Mutating a nanobody against a bacterial VOC domain-containing protein

A methionine on a strand of the target, a bacterial VOC domain-containing protein, lies among several nanobody side chains, with a tryptophan nearby. All structures and changes in binding described here are computed, and none is measured.

Target sequence: MITKMATVAVYVEDQQRAKVFWTEKVGFEVKQEHPMGPNSSWLEVGPAGAQTALVLYPKSMMSNWQEQKASIVFECTEVEKTYETMRANGVVFQGELNKMQWGTYATFQDEDGNSFLLKG

Starting nanobody: QVQLVESGGGLVQPGRSLRLSCAASGYVDIDLASAWYRQAPGKQRELVASIFSNDNTYYADSVKGRFTISRDNGKNTVYLQMNSLKPEDTAVYYCNVIGPRYWGQGTQVTVSS

Predicted structure:
């Protein structure tokens, strides 16, 4: 019986740079970090209290990483405030918030060009 | 719940070989990343060897050339072949898969005359 969705992989060139992006600019916390080699770790980040974490996996350790990407949506409270905070921290968004009847959203990118939907 | 069961340890003389196995029960994809760690009494756990999805491997300097990490995805099992064992290799050996979420009780390796 499946009980939870534990991790989703996000493929990155540099794990430490990605760690800074997700923790300092997006506001996630480190869930786990374990050495796996001289410049490699098992690194998970996510919102405080969330059951699901992102694993920031090195592109150099996954031959077919381009075929492994998932479409990811982050739900947030106070989406306008969250958007402005992330922008002020240096997160690149594709345009402004779009307000629709079903919700308010914007797309942002990490420093490796991965895209994510922020929705409120 | 996923459990990892390490096996294959024992008491051996220096220069001999052992092969450790780490069998994962439950749904675990060992293809992402797997590693062996060891812990001697009074010391911190240290990385021994790791293997990633593309079969890139890393070895601690103290075991390089003597130990080989491998896996069999069909059996959901990770192995550590330990050759030319030295007294300094004496430790409890732990495996993990899919990062540090799951690890077992470990298996004791003792190398002594």
């Amino acid at each position: 019986m499946i009980t939870k969705m534990a991790t989703v992989a996000v493929y990155v060139e540099d794990q430490q740079r990605a760690k800074v992006f997700w923790t300092e600019k997006v506001g996630f916390e480190v869930k786990q970090e374990h050495p796996m080699g001289p410049n490699s770790s098992w690194l998970e980040v996510g919102p405080a209290g969330a059951q699901t974490a992102l694993v920031l996996y090195p592109k150099s350790m996954m031959s077919n990483w381009q075929e492994q990407k998932a479409s990811i949506v982050f739900e947030c409270t106070e989406v306008e405030k969250t958007y402005e905070t992330m922008r002020a921290n240096g997160v690149v968004f594709q345009g402004e918030l779009n307000k629709m009847q079903w919700g308010t959203y914007a797309t942002f990118q990490d420093e490796d060009g991965n895209s994510f939907l922020l929705k409120g | 719940q996923v459990q990892l069961v390490e096996s294959g340890g024992g008491l051996v003389q220096p220069g001999r070989s052992l092969r450790l196995s780490c069998a994962a029960s439950g749904y675990v994809d060992i293809d992402l990343a797997s590693a062996w760690y060891r812990q001697a009494p009074g010391k911190q756990r240290e990385l021994v060897a790791s293997i990633f999805s593309n079969d890139n491997t890393y070895y601690a300097d103290s075991v390089k050339g003597r130990f080989t990490i491998s896996r069999d995805n069909g059996k959901n099992t990770v192995y550590l072949q330990m050759n030319s064992l030295k007294p300094e290799d004496t430790a409890v050996y732990y495996c993990n898969v899919i990062g540090p979420r799951y690890w077992g009780q470990g298996t004791q390796v003792t190398v002594s005359s």

Numbering runs sequentially along each chain, not by an antibody scheme, and that methionine and tryptophan are target M36 and W42. Mutations are made in the nanobody, and each design is compared with the template, the best sequence so far.

The first design changes S to T at position 50, in CDR2, where the serine rests against target M36 and hydrogen-bonds to its backbone. Swapped into the template, the mutation is predicted to impair binding severely. No reliable complex emerges. Threonine keeps the hydroxyl, so its extra methyl group may be too much for the space.

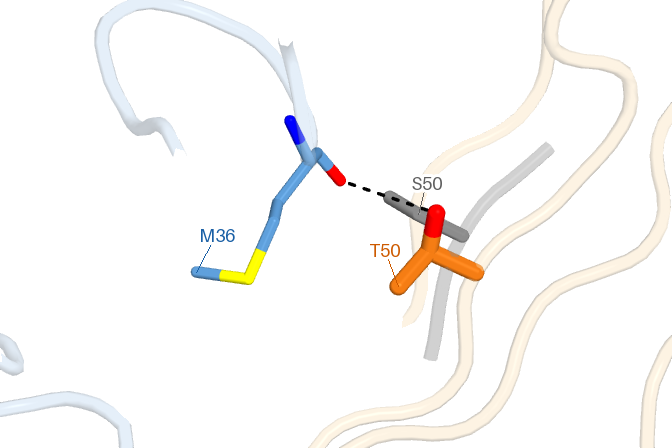
S to T at position 50 beside target M36, with the old side chain gray, the new one orange and target residues blue. Throughout, dashed lines are the polar contacts of just the one model drawn; a bond that most other predictions lack is treated as absent in the text.

The next design combines S to T at position 50 with N to I at 56 and R to N at 101. N56 touches target M61, while R101, in CDR3, forms a salt bridge with target E44 and lies near the like-charged K4. We would expect binding far weaker than the template's. The placement is uncertain, and since the threonine alone suffices for that, the other mutations cannot be judged.

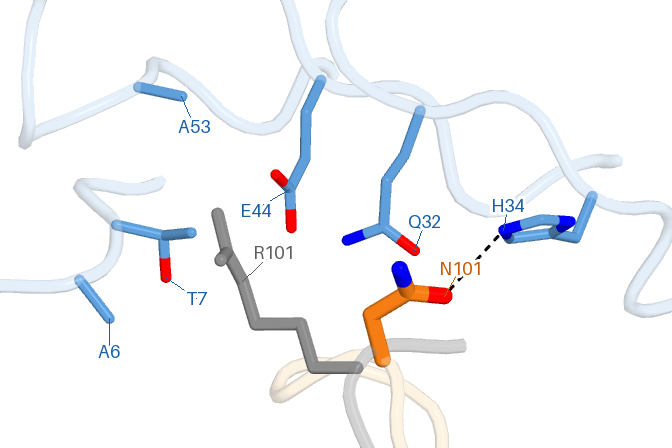
R to N at position 101, near target Q32, H34 and E44.

Another design pairs S to K at position 34, which only grazes target M36, with S to I at 50, which hydrogen-bonds to it. According to the structural model, the pair sharply decreases binding. No dependable arrangement is found. Isoleucine is branched like threonine and lacks the hydroxyl, though the long lysine could also interfere.

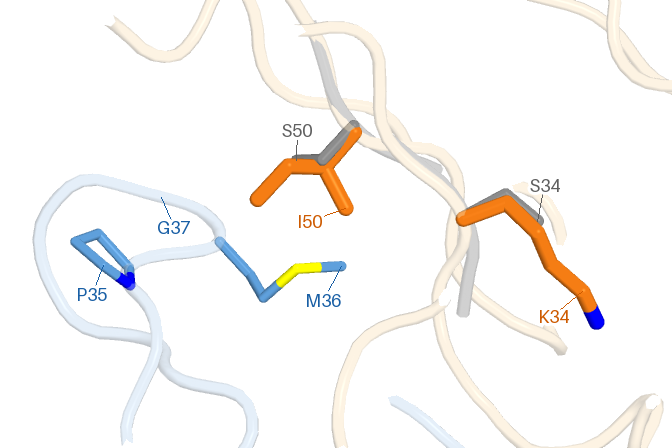
S to I at position 50 and S to K at 34, overlaid on the template's pose beside target P35, M36 and G37.

S to L at position 53 replaces a CDR2 residue that touches target M62 and hydrogen-bonds through its backbone to target Y57. Against the template, the prediction is much weaker binding. With no trustworthy pose to inspect, one can only suspect that a branched, nonpolar side chain fits poorly here.

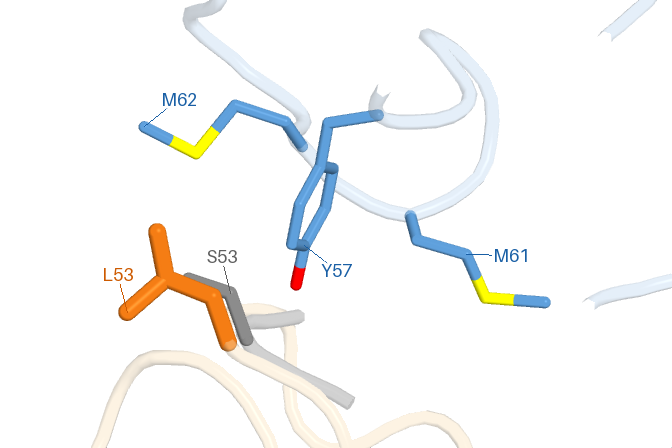
S to L at position 53, near target Y57, M61 and M62.

A to S at position 35, which scarcely reaches target M36, comes with R to D at 101, the partner of target E44. The variant's computed affinity appears far lower than the template's. Its contacts are unresolved. Aspartate would turn an attraction to E44 into repulsion, although the serine may contribute.

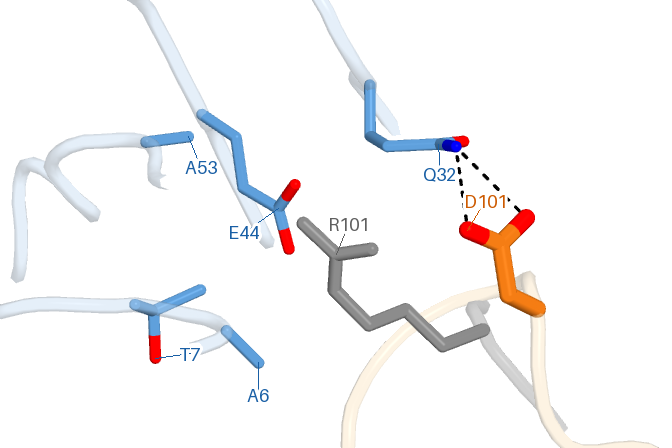
R to D at position 101, near target Q32 and E44.

Three mutations follow together: A to L at position 33, N to S at 56 and G to M at 99. A33 nestles against target M36 and W42, N56 meets target M61, and G99 brushes W42. The combination is likely a major setback. The model cannot settle on a complex, perhaps because two small residues grow beside the same tryptophan.

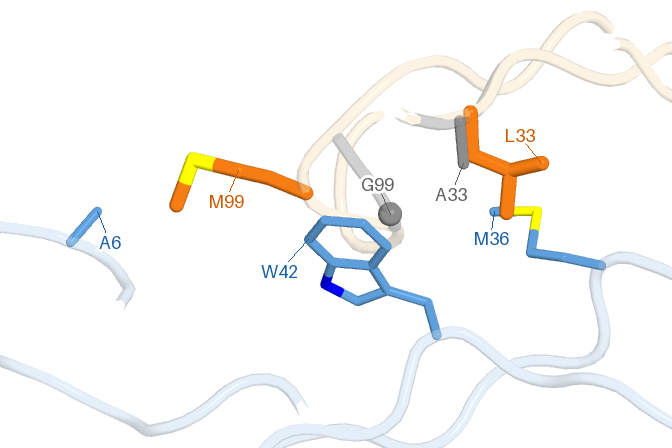
A to L at position 33 and G to M at 99, near target M36 and W42.

The next design makes L to Y at position 32, S to L at 53 and I to N at 98. L32 lies against target W42 and Y57, S53 against target M62, and I98 against W42. Placed in the template, these are predicted to impair binding greatly. No clear pose results, which the leucine at 53 could explain by itself.

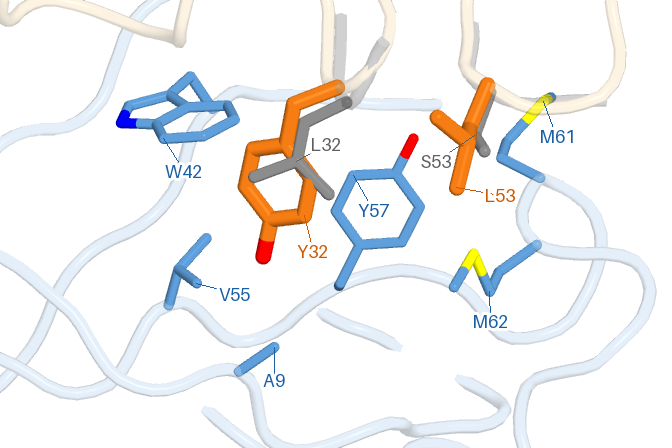
L to Y at position 32 and S to L at 53, near target W42, Y57 and M62.

A to S at position 33, S to N at 34 and R to L at 101 alter two neighbors of target M36 and the partner of target E44. For this variant, we would expect much weaker binding. The docking is uncertain. Leucine cannot form the salt bridge, and serine brings polarity to a nonpolar contact, but their effects cannot be separated.

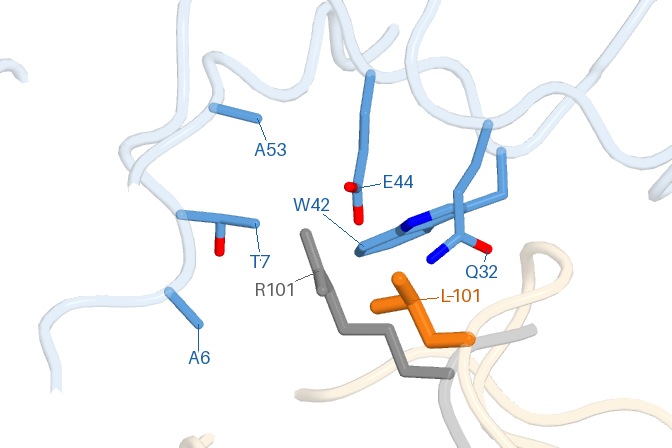
R to L at position 101, overlaid on the template's pose near target Q32, W42 and E44.

S to Q at position 53 revisits the serine that contacts target Y57 and M62. According to the model, it increases binding, and this design becomes the template. Glutamine keeps both contacts and adds a hydrogen bond to the backbone of target S63, while nanobody N56 gains one to the backbone of target S60. Unlike leucine, it offers a polar tip on a slender chain, which probably suits this loop.

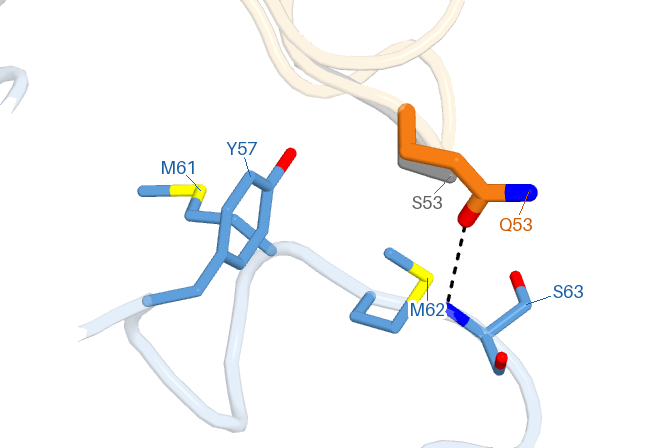
S to Q at position 53, near target Y57, M62 and S63.

L to P at position 32, Q to Y at 53 and R to Y at 101 replace residues bonded to target Y57, S63 and E44, respectively. Relative to the template, predicted binding is far weaker. No convincing complex forms in the model. Any of the three could be responsible: proline has no backbone NH, and the tyrosines displace the glutamine's amide and the arginine's charge.

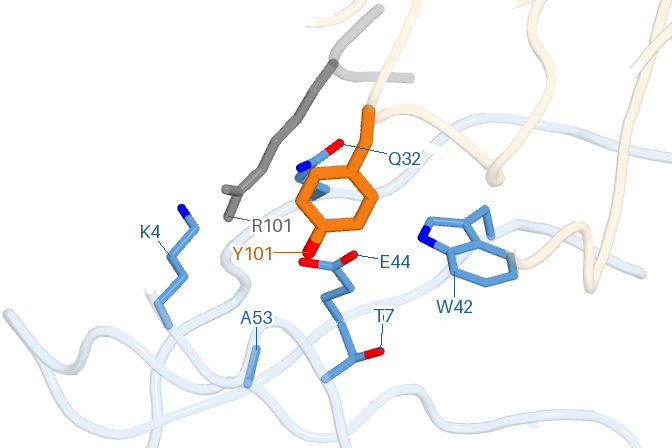
R to Y at position 101, overlaid on the template's pose near target K4, Q32 and E44.

The following design carries L to M at position 32, D to G at 55 and P to S at 100. L32 touches target W42 and Y57, D55 has no lasting contact, and P100 leans on target Q32, H34 and W42. Its modelled affinity appears higher than the template's, and all three mutations are kept. The methionine retains leucine's contacts and also reaches target M62, while G55 remains out of contact. S100 only skims target Q32 and H34, but neighboring G99 gains a backbone hydrogen bond to Q32. Nanobody N56 loses its bond to target S60, and R101 no longer lies close to target K4. Longer reach at 32 and a freer CDR3 are both plausible reasons.

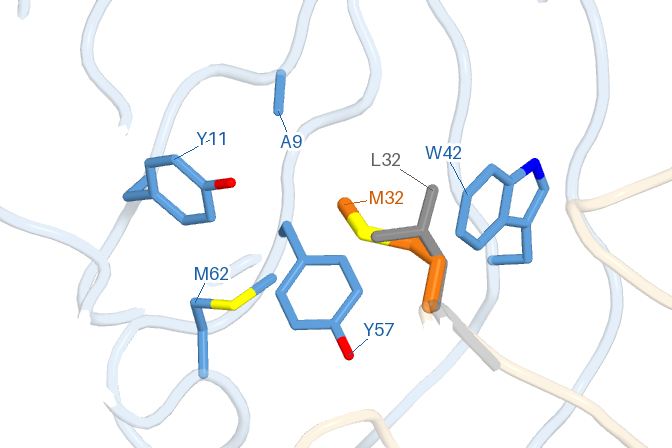
L to M at position 32, near target W42, Y57 and M62.

Y to L at position 27 alters a CDR1 residue with no consistent target contact. It is likely a wash, and the template stays. Leucine makes no regular contact either, which probably explains the indifference.

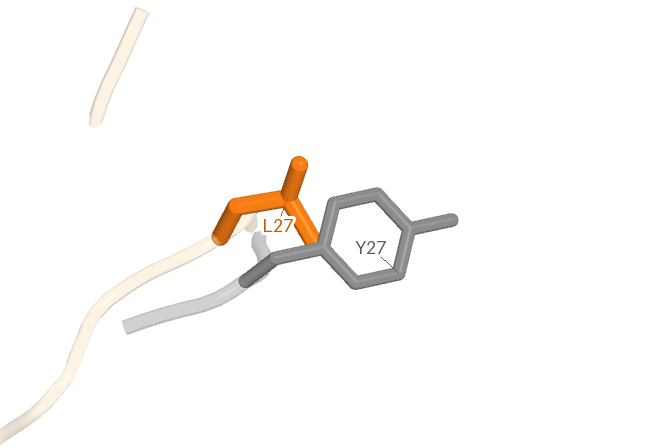
Y to L at position 27, with no target residue close enough to draw.

A to Y at position 33, G to N at 99 and R to T at 101 come next. A33 touches target M36 and W42, G99 bonds to target Q32, and R101 contacts both Q32 and E44. Introduced into the template, they are predicted to impair binding heavily. The pose is unreliable, and crowding by tyrosine or loss of the salt bridge could each be the cause.

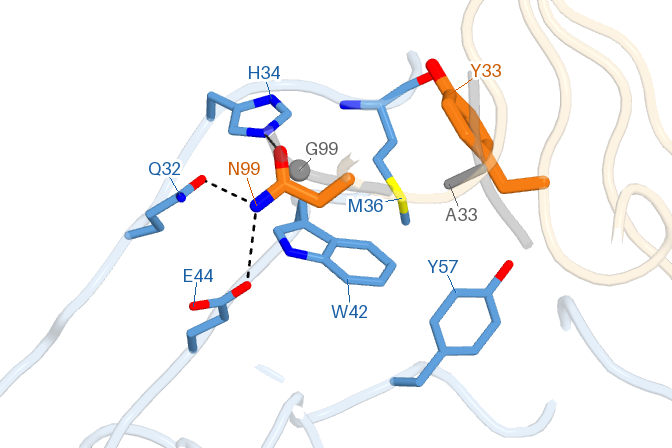
G to N at position 99 and A to Y at 33, near target Q32, M36 and W42.

I to V at position 51, which just grazes target M36, is paired with I to N at 98, which rests on target W42. We would expect binding stronger than the template's, and both mutations are carried forward. Valine still grazes M36, asparagine largely lets go of W42, and nanobody F52 now meets target Y57. These contacts do not clearly explain the gain, though a small repositioning of CDR2 may help.

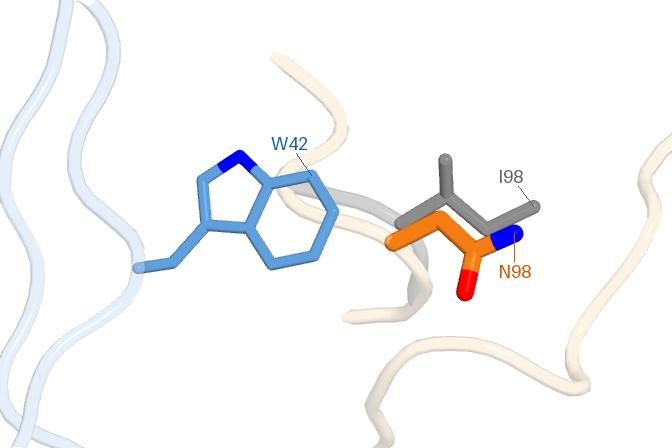
I to N at position 98, beside target W42.

G to H at position 99 adds a side chain where the backbone hydrogen-bonds to target Q32. According to the model, it decreases binding, so glycine stays. Histidine keeps the bond and adds contact with target W42, so the contacts do not account for the loss. The loop may need glycine's small size or flexibility.

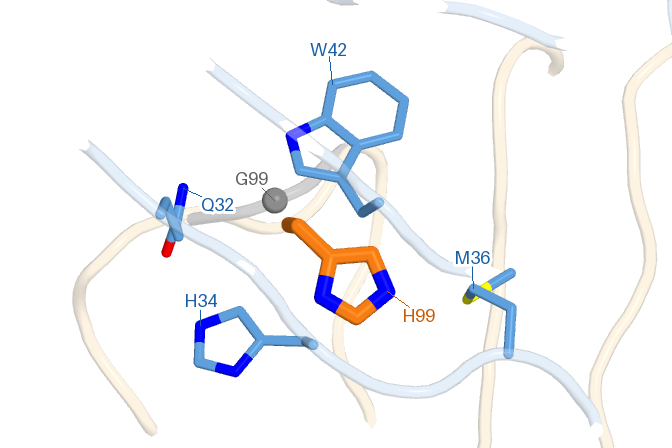
G to H at position 99, near target Q32, H34 and W42.

S to L at position 34, initially a marginal neighbor of target M36, accompanies G to W at 99, the partner of target Q32. Against the template, computed binding is far weaker. No credible pose is obtained. Tryptophan may worsen the difficulty seen with histidine, although the leucine is not tested alone.

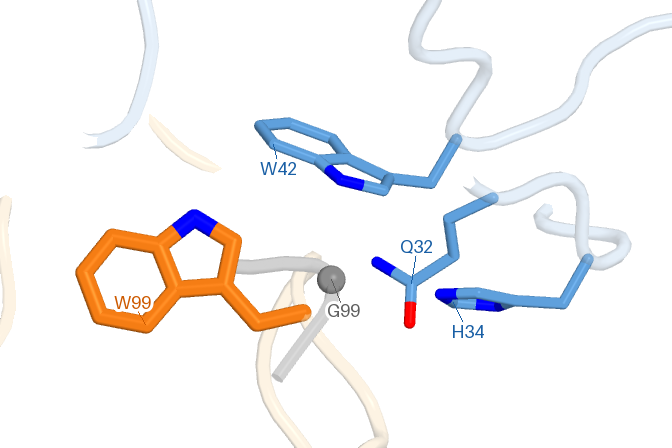
G to W at position 99, near target Q32, H34 and W42.

The best design overall carries L to M at position 32, I to V at 51, S to Q at 53, D to G at 55, I to N at 98 and P to S at 100. It is predicted to bind far better than the starting nanobody, with moderate confidence in its interface.

Final nanobody: QVQLVESGGGLVQPGRSLRLSCAASGYVDIDMASAWYRQAPGKQRELVASVFQNGNTYYADSVKGRFTISRDNGKNTVYLQMNSLKPEDTAVYYCNVNGSRYWGQGTQVTVSS

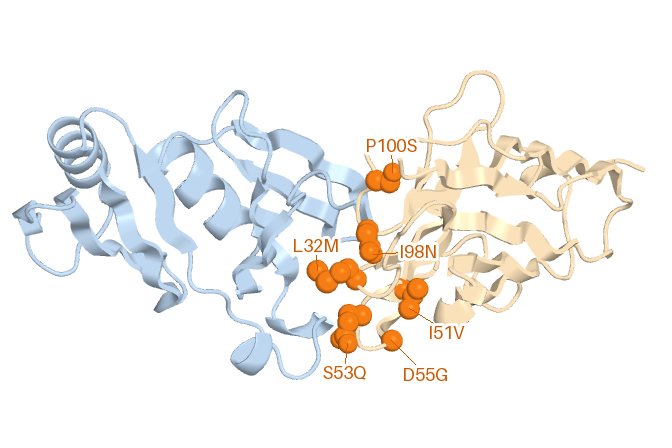
The final complex, with the target pale blue, the nanobody pale orange and side chains that differ from the start as orange spheres.

The predictions favor a close, largely nonpolar fit around target M36 and W42, supplied by nanobody A33, L47, S50 and F52, with a flexible methionine at 32 reaching W42, Y57 and M62. Around this core they favor polar groups that meet the target's backbone: Y37 at P35, S50 at M36, N54 at S60 and M61, and Q53 at S63. In CDR3 they favor glycine at 99 beside target Q32, and they tolerate small polar residues at 98 and 100.

The clearest things to avoid are threonine at 50, leucine at 53 and histidine at 99, each unfavorable in the model on its own. Keeping 33 and 34 small and retaining R101 opposite target E44 also looks prudent, although those positions change only alongside other mutations.